User: Which surface of this bacterial Lin0512 family protein does my 88-residue minibinder cover?

Target: MARKRLIIEMGMGIDQHGQEPTIAASRAVRNAIAHNALPGVWEVAGLSHPNEMIIEVQVAVPYPEQVREEEVLAVLPFGRKTLTVESGGMIVQGRAIPELNDKNDEMLIAIAAVTVLIENE

Starting binder: SELVILSLHVPRKLFDEDDEKENEKILRQVLKAMTKFAVKVVKKFFADGKPEDDVDVEVTAVVEKVDKDDEDGDYDYRIILILIVVRH

Folding the sequences together gives this model.
């Protein structure tokens, strides 16, 4: 089956305190989809249901091995979703605030790309 | 050749209003990381399962400060990446 690529969107997410790469990754995905109309995309593509969209998510983040993939994918409300997580993003030095559950002074930054495809013909 | 335009907003919390030099440094690091990742993603997209070595990507980055009057969000900057994709 041939797949048509409809759009790519990118986003960026930060976990300022708590040093959770899952949170940074989830925010990056949310940021990426906030600037497109996923429901509008499937309507323009002539799909009967948004779950017919194939959504490939790629994330680059510090400490990629610690990412809980199911939580990141849960940001997307529908679609046939996949996730690839790799080392990347940024670590920026902040200020550790113990009351905010900080383990250290690192702010974690994730970068995400969301590619939407459909199966055709 | 193809033209791809990607944009994203940079979260305000990366920046300290009182430290312009540090903010400039952080913004340059963000641009570098975003550009590297964007080129990688776009090369994979246009290679479409074929060798990525046959795809060249040229990238230009534009940084735009978001006007607070136009947007009340958590973002101070928008990065616009303009990618020219050529398959050989």
């Amino acid at each position: 089956m041939a797949r048509k690529r409809l759009i790519i969107e990118m986003g960026m997410g930060i976990d300022q305190h708590g040093q959770e790469p899952t949170i940074a990754a989830s925010r990056a995905v949310r940021n990426a989809i906030a600037h497109n109309a996923l429901p509008g995309v499937w309507e323009v593509a002539g799909l009967s249901h948004p779950n017919e969209m194939i959504i490939e998510v790629q994330v680059a983040v510090p400490y990629p091995e610690q990412v809980r993939e199911e939580e990141v994918l849960a940001v997307l409300p529908f679609g046939r979703k996949t996730l690839t997580v790799e080392s990347g993003g940024m670590i920026v030095q902040g200020r550790a605030i113990p009351e905010l559950n900080d383990k250290n002074d690192e702010m974690l930054i994730a970068i995400a790309a969301v590619t939407v495809l459909i199966e055709n013909e | 050749s193809e033209l791809v335009i990607l944009s994203l907003h940079v979260p305000r919390k990366l920046f300290d209003e009182d430290d312009e030099k540090e903010n400039e440094k952080i913004l340059r690091q963000v641009l570098k990381a975003m550009t590297k990742f964007a080129v990688k993603v776009v090369k994979k997209f246009f290679a479409d399962g074929k060798p990525e070595d046959d795809v060249d990507v040229e990238v230009t980055a534009v940084v735009e400060k978001v006007d607070k009057d136009d947007e009340d969000g958590d973002y101070d900057y928008r990065i616009i990446l303009i990618l020219i994709v050529v398959r050989h």

Expert: Mostly a face of beta strands, where the target's hydrophobic Met10, Met12, Met90 and Ile111 are accompanied by its charged Arg5 and Glu86. The binder covers it with its first strand, first helix and nearby loops. Every structure and outcome here is computed rather than measured.

User: The first step is F37Y+V41M. In the binder's helix, Phe37 lies against target Met10, Ala60 and Ile111, among others, and Val41 against target Gln58 and Ala113. Is the variant a stronger or weaker binder than the start?

Expert: Far weaker, by prediction, with no reliable placement on the target. An added hydroxyl or a longer side chain may crowd this patch, but either substitution could be responsible.

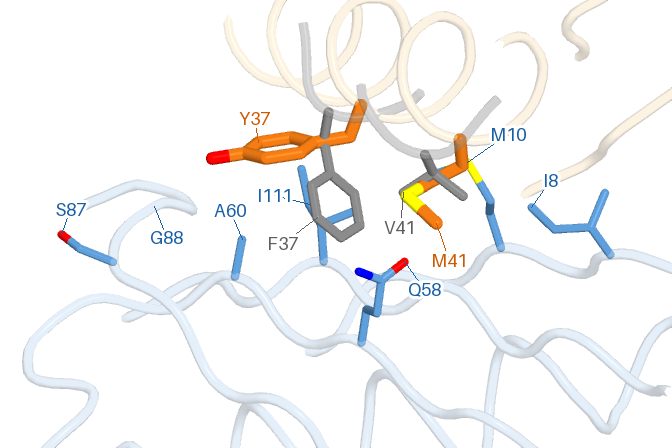
F37Y+V41M near target Met10, Gln58, Ala60 and Ile111, with old side chains gray, new ones orange and target residues blue. Dashes in these pictures mark polar contacts in a single prediction; the description keeps to bonds found in a majority of the models.

User: In the binder's first strand, Leu6 touches target Ile8 and Met10, and His9 touches target His35. Does L6D+H9F lose affinity?

Expert: No, predicted affinity is preserved. Phe9 keeps the histidine contact, and binder Asp72 gains a hydrogen bond to it. Asp6 hydrogen-bonds to the backbone of target Met10, perhaps offsetting repulsion from target Glu9. Ties are not carried forward, so the start remains the current lead.

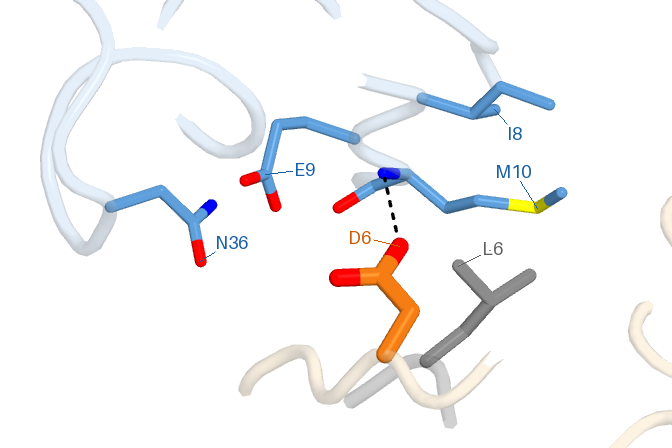
L6D beside target Ile8, Glu9 and Met10.

User: The binder's helical Ile26 contacts target Val92, and its loop residue Asp48 forms a salt bridge with target Arg5. If built, would I26V+D48H beat the current lead?

Expert: Probably not; they are predicted to be even. Val26 only grazes target Met90 and His48 has no stable partner, suggesting that neither original contact is essential.

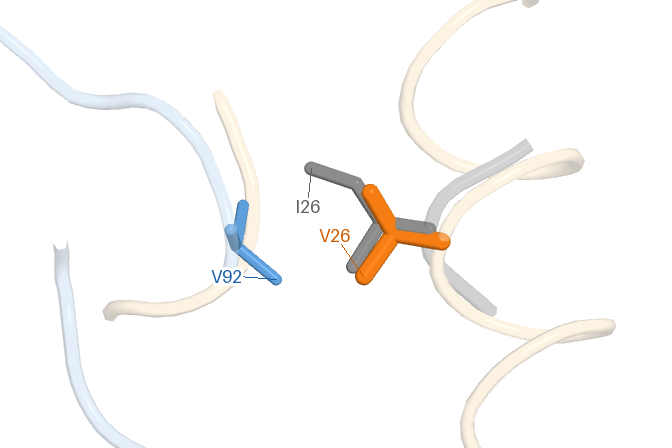
I26V beside target Val92.

User: Lys13, in a binder loop, sits near the similarly charged target Arg27. Is K13F stronger or weaker?

Expert: Neither, it is modelled about on par. Phe13 rests against target Ile14 and Gln16, but trading the charge for a ring apparently brings little.

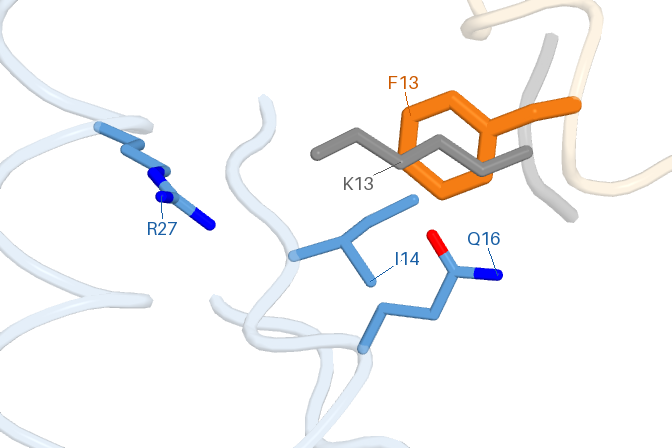
K13F with target Ile14, Gln16 and Arg27.

User: Along the binder's helix, Gln29 touches target Met90, while Phe45 contacts target Arg5, Ile8 and Thr115. Does Q29I+F45K cost affinity?

Expert: No, computed affinity holds. Ile29 still meets the methionine, and Lys45 forms a salt bridge with target Glu56 and a hydrogen bond with target Gln58. These polar contacts may compensate for the missing ring.

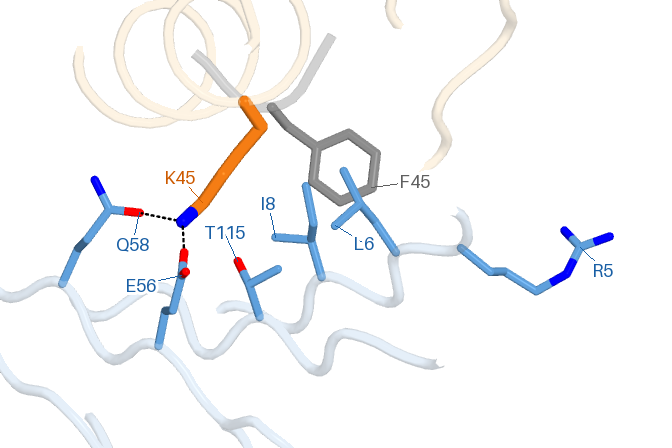
F45K among target Arg5, Glu56, Gln58 and Thr115.

User: Met34, also in that helix, leans on target Met10. Would M34A outdo the current lead?

Expert: Most likely, yes: predicted binding improves, making this the current lead. Ala34 just brushes target Met10 and Ile111. A small side chain may let the helix settle more comfortably over these bulky residues.

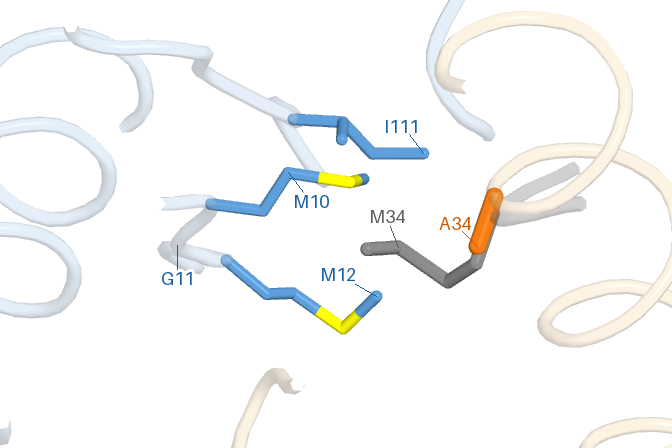
M34A facing target Met10, Met12 and Ile111.

User: The binder's loop residue Tyr75 hydrogen-bonds to target Asn31 and touches target His35. Does Y75T bind more strongly or more weakly?

Expert: Neither, it is predicted to match the current lead. Thr75 makes no lasting contact, so the tyrosine's interactions seem dispensable.

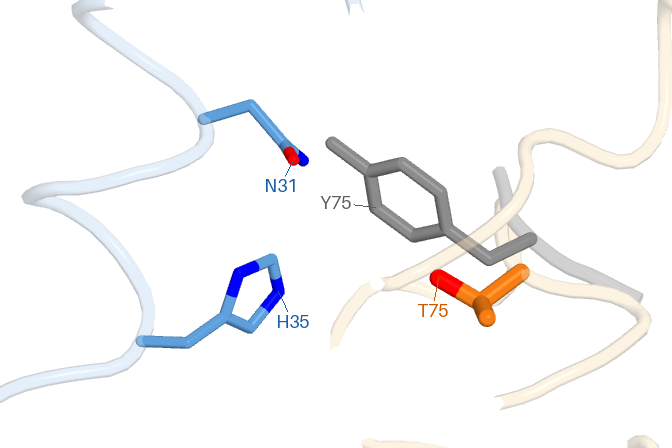
Y75T near target Asn31 and His35.

User: Back on the binder's helix, Gln29 meets target Met90, and Val41 meets target Gln58 and Ala113. Does Q29W+V41H lose affinity?

Expert: Yes, the predicted loss is large, and no convincing bound arrangement emerges. Both variants that enlarge Val41 fare badly, which suggests tight space there, though each carries a second substitution that could be to blame.

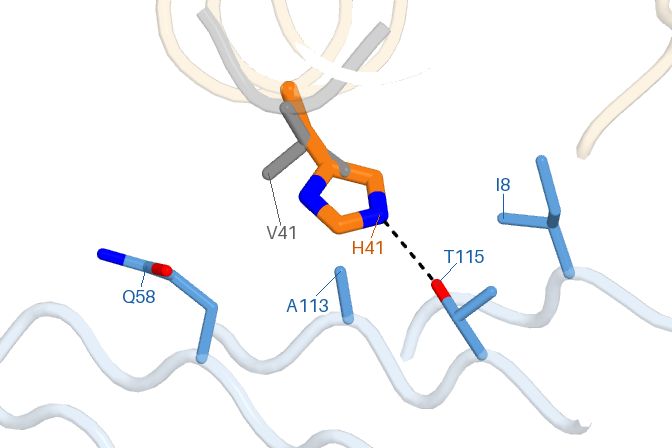
V41H among target Ile8, Gln58, Ala113 and Thr115.

User: Binder Phe37 spans target Gln58 to Ala60 and Ile111 to Ala113, while Tyr75 contacts target Asn31 and His35. Would F37I+Y75W beat the current lead?

Expert: Probably not; they come out even in the prediction. Trp75 finds no steady partner, while Ile37 covers most of the same patch, so a branched hydrophobic side chain seems able to replace the ring.

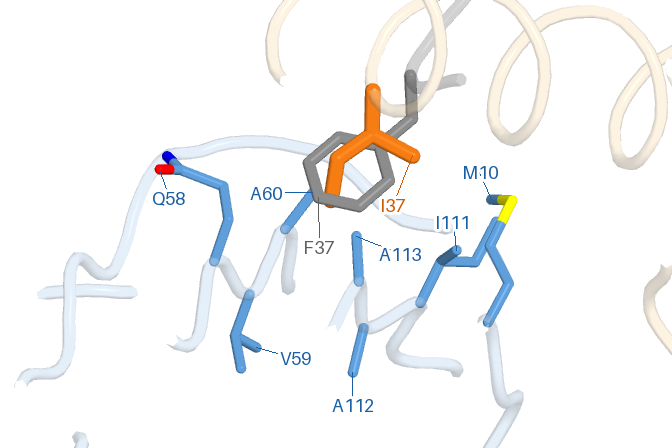
F37I over target Gln58, Val59, Ile111 and Ala113.

User: In the binder's loops, Leu14 nestles against target Ile14 and Ile109, while Asp48 now has no stable contact. Is L14K+D48I stronger or weaker?

Expert: Weaker, as modelled. Ile48 reaches target Arg5, but Lys14 loses the leucine's packing, and contacts shift elsewhere, with binder Val30 leaving target Met90. A charge probably suits the leucine's hydrophobic site poorly, although this step does not isolate it.

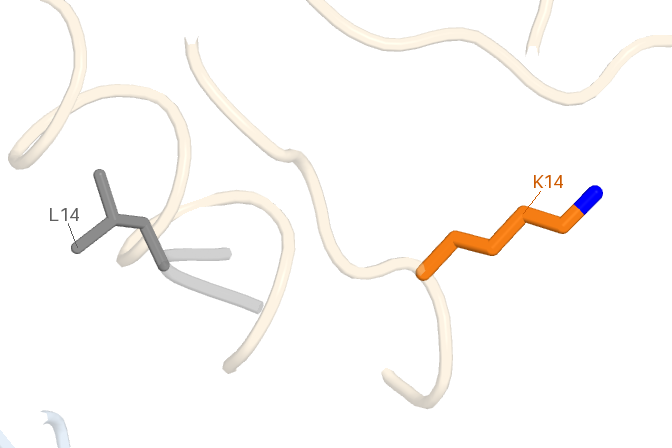
L14K with the old binder laid onto the new pose, and no target residue close enough to draw.

User: Lys40 on the binder's helix forms a salt bridge with target Glu86. Does K40F give up affinity?

Expert: Yes, predicted affinity falls. Phe40 still touches the glutamate but cannot pair with its charge, the likely reason for the drop. Binder Val41 also loses contact with target Gln58.

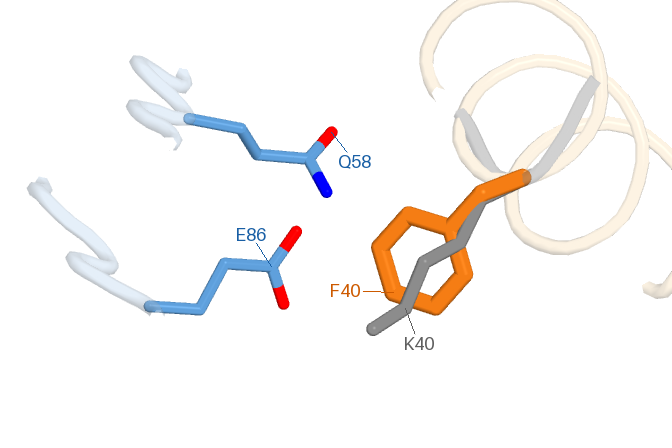
K40F beside target Gln58 and Glu86.

User: Binder Lys13 now lies against target Ile14 and Gln16, still near target Arg27, and Phe45 touches target Arg5, Ile8 and Thr115. If made, would K13E+F45E bind better than the current lead?

Expert: Most likely, yes. It is predicted to bind better, and both substitutions carry forward. Glu13 keeps the packing without the repulsion from the arginine. Glu45 hydrogen-bonds to target Gln58 and, through its backbone, to target Arg5, despite sitting near target Glu56. Charge relief, hydrogen bonding or both could explain the gain.

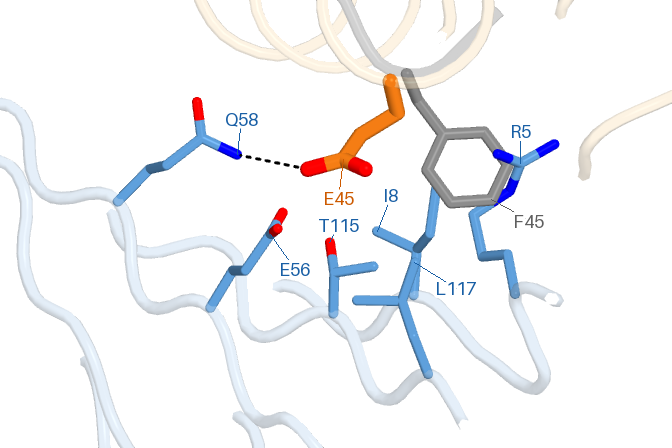
F45E among target Arg5, Glu56, Gln58 and Thr115.

User: On the binder's first strand, Ser7 skims target Met10, and Leu8 covers target Met10, Gly11 and Met12. Is S7F+L8S a stronger or weaker binder?

Expert: Stronger, by prediction, and it becomes the current lead. Phe7 makes only glancing contacts, while Ser8 hydrogen-bonds to the backbone of target Met12, and binder Ile79 now reaches that methionine too. The small serine may allow a closer fit, but the credit belongs to the pair.

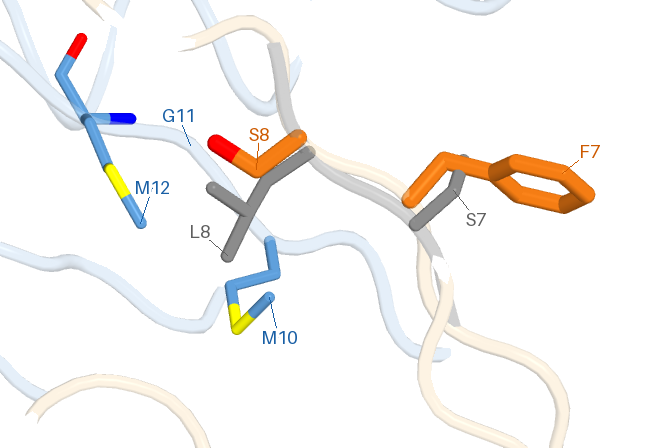
S7F+L8S along target Met10, Gly11 and Met12.

User: Binder Glu45 has those hydrogen bonds to target Arg5 and Gln58. Does shortening it with E45D lose affinity?

Expert: No, expected affinity is preserved. Asp45 forms a salt bridge with target Arg5 and touches target Ile8, plausibly a fair exchange for the old bonds. The current lead keeps Glu45.

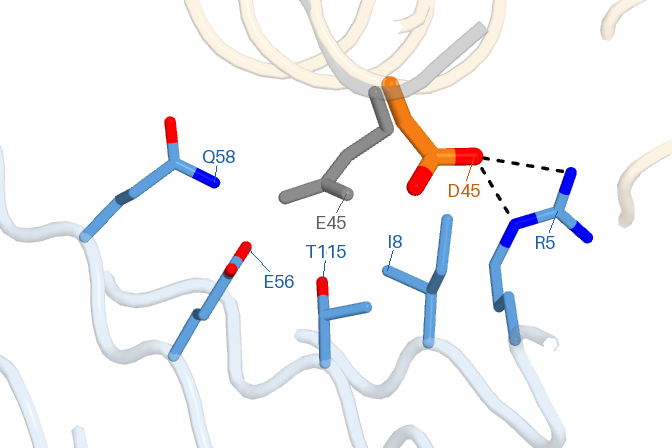
E45D near target Arg5, Ile8 and Gln58.

User: The binder's loop residue Pro11 sits on target Met12 and Ile14, and Glu45 bonds to target Arg5 and Gln58. Would P11K+E45K beat the current lead?

Expert: Probably not; it is predicted to fall far short. Lys45 gains a salt bridge with target Glu56, but target Met12 loses its packing with binder positions 11 and 79 and its hydrogen bond from Ser8. Since Lys45 is tolerated alongside Q29I, losing the rigid proline is the likelier cause.

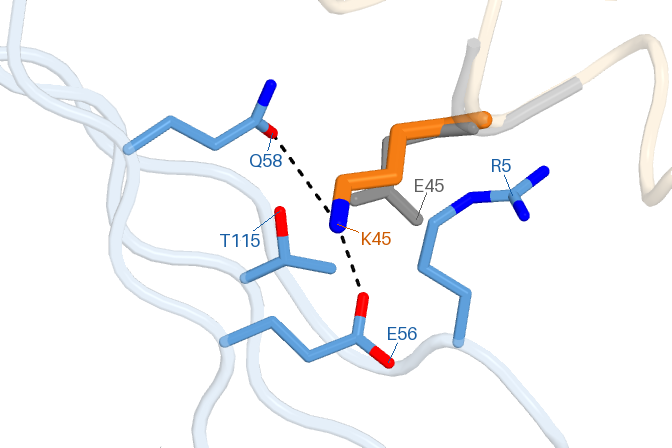
E45K among target Arg5, Glu56, Gln58 and Thr115.

User: Val30 in the binder's helix contacts target Met12 and Met90. Is V30F stronger or weaker?

Expert: Much weaker, as computed. Phe30 keeps both contacts and adds target Ile111, but binder Ser8, Leu14 and Ala33 each lose some packing. The larger ring probably props its neighbours away from the target.

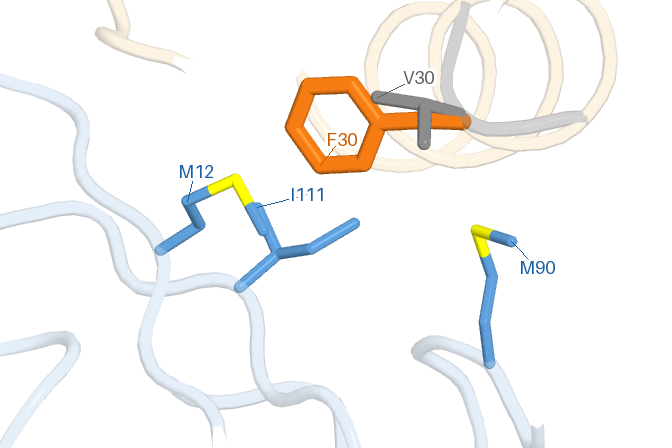
V30F against target Met12, Met90 and Ile111.

User: Leu6 on the binder's strand touches target Ile8 and Met10. Does L6A lose affinity?

Expert: Yes, modelled affinity drops. Ala6 keeps target Met10 but no longer reaches target Ile8. Lost packing may matter here because nothing at this position replaces it, whereas the aspartate in L6D+H9F supplies a hydrogen bond.

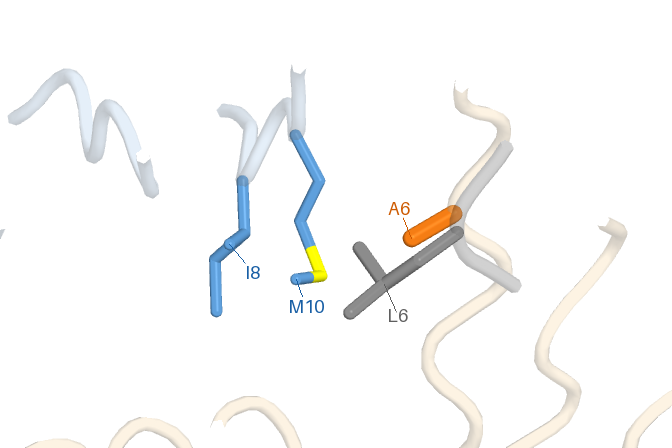
L6A beside target Ile8 and Met10.

User: Its neighbour, binder Phe7, only brushes target Met10 and His35. Assuming F7H were built, would it bind better than the current lead?

Expert: Probably not; the prediction puts them level. His7 rests against target His35 and makes a backbone hydrogen bond to it. The contacts do not explain why this brings no gain.

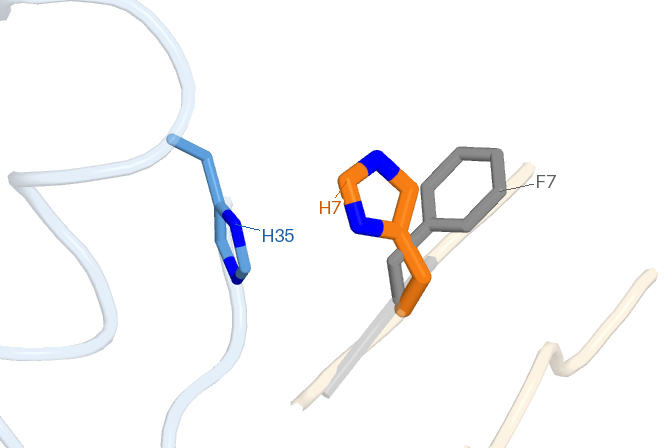
F7H beside target His35.

User: Which design is best overall?

Expert: The one carrying S7F+L8S+K13E+M34A+F45E. It is predicted to bind far better than the start, with a confidently modelled interface.

Its sequence: SELVILFSHVPRELFDEDDEKENEKILRQVLKAATKFAVKVVKKEFADGKPEDDVDVEVTAVVEKVDKDDEDGDYDYRIILILIVVRH

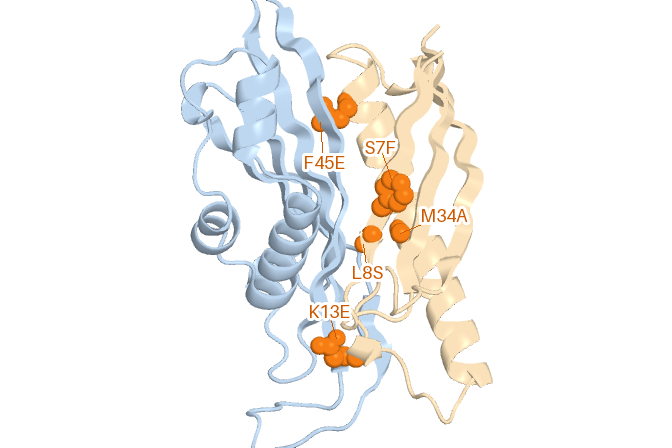
The whole final complex, with the target pale blue, the binder pale orange and side chains that differ from the start as orange spheres.

User: What does this target want from a binder?

Expert: The predictions favor a closely fitting hydrophobic helix face over target Met10, Met12, Met90 and Ile111 to Ala113. On the binder, that means compact Val30 and Val41, small Ala34, and a larger hydrophobic residue at 37, phenylalanine or apparently isoleucine. Binder Lys40 supplies the positive partner for target Glu86.

Along the binder's strand and loop, they favor Leu6, Pro11 and Leu14 for packing, and Ser8, introduced with Phe7, for a hydrogen bond to the backbone of target Met12. Glutamates at binder positions 13 and 45 help as a pair, and aspartate serves about as well at 45.

They argue against a bulky ring at binder position 30, trimming Leu6 to alanine and removing the charge at 40. Less certainly, because the substitutions come in pairs, they also argue against enlarging Val41 or putting lysine at 11 or 14.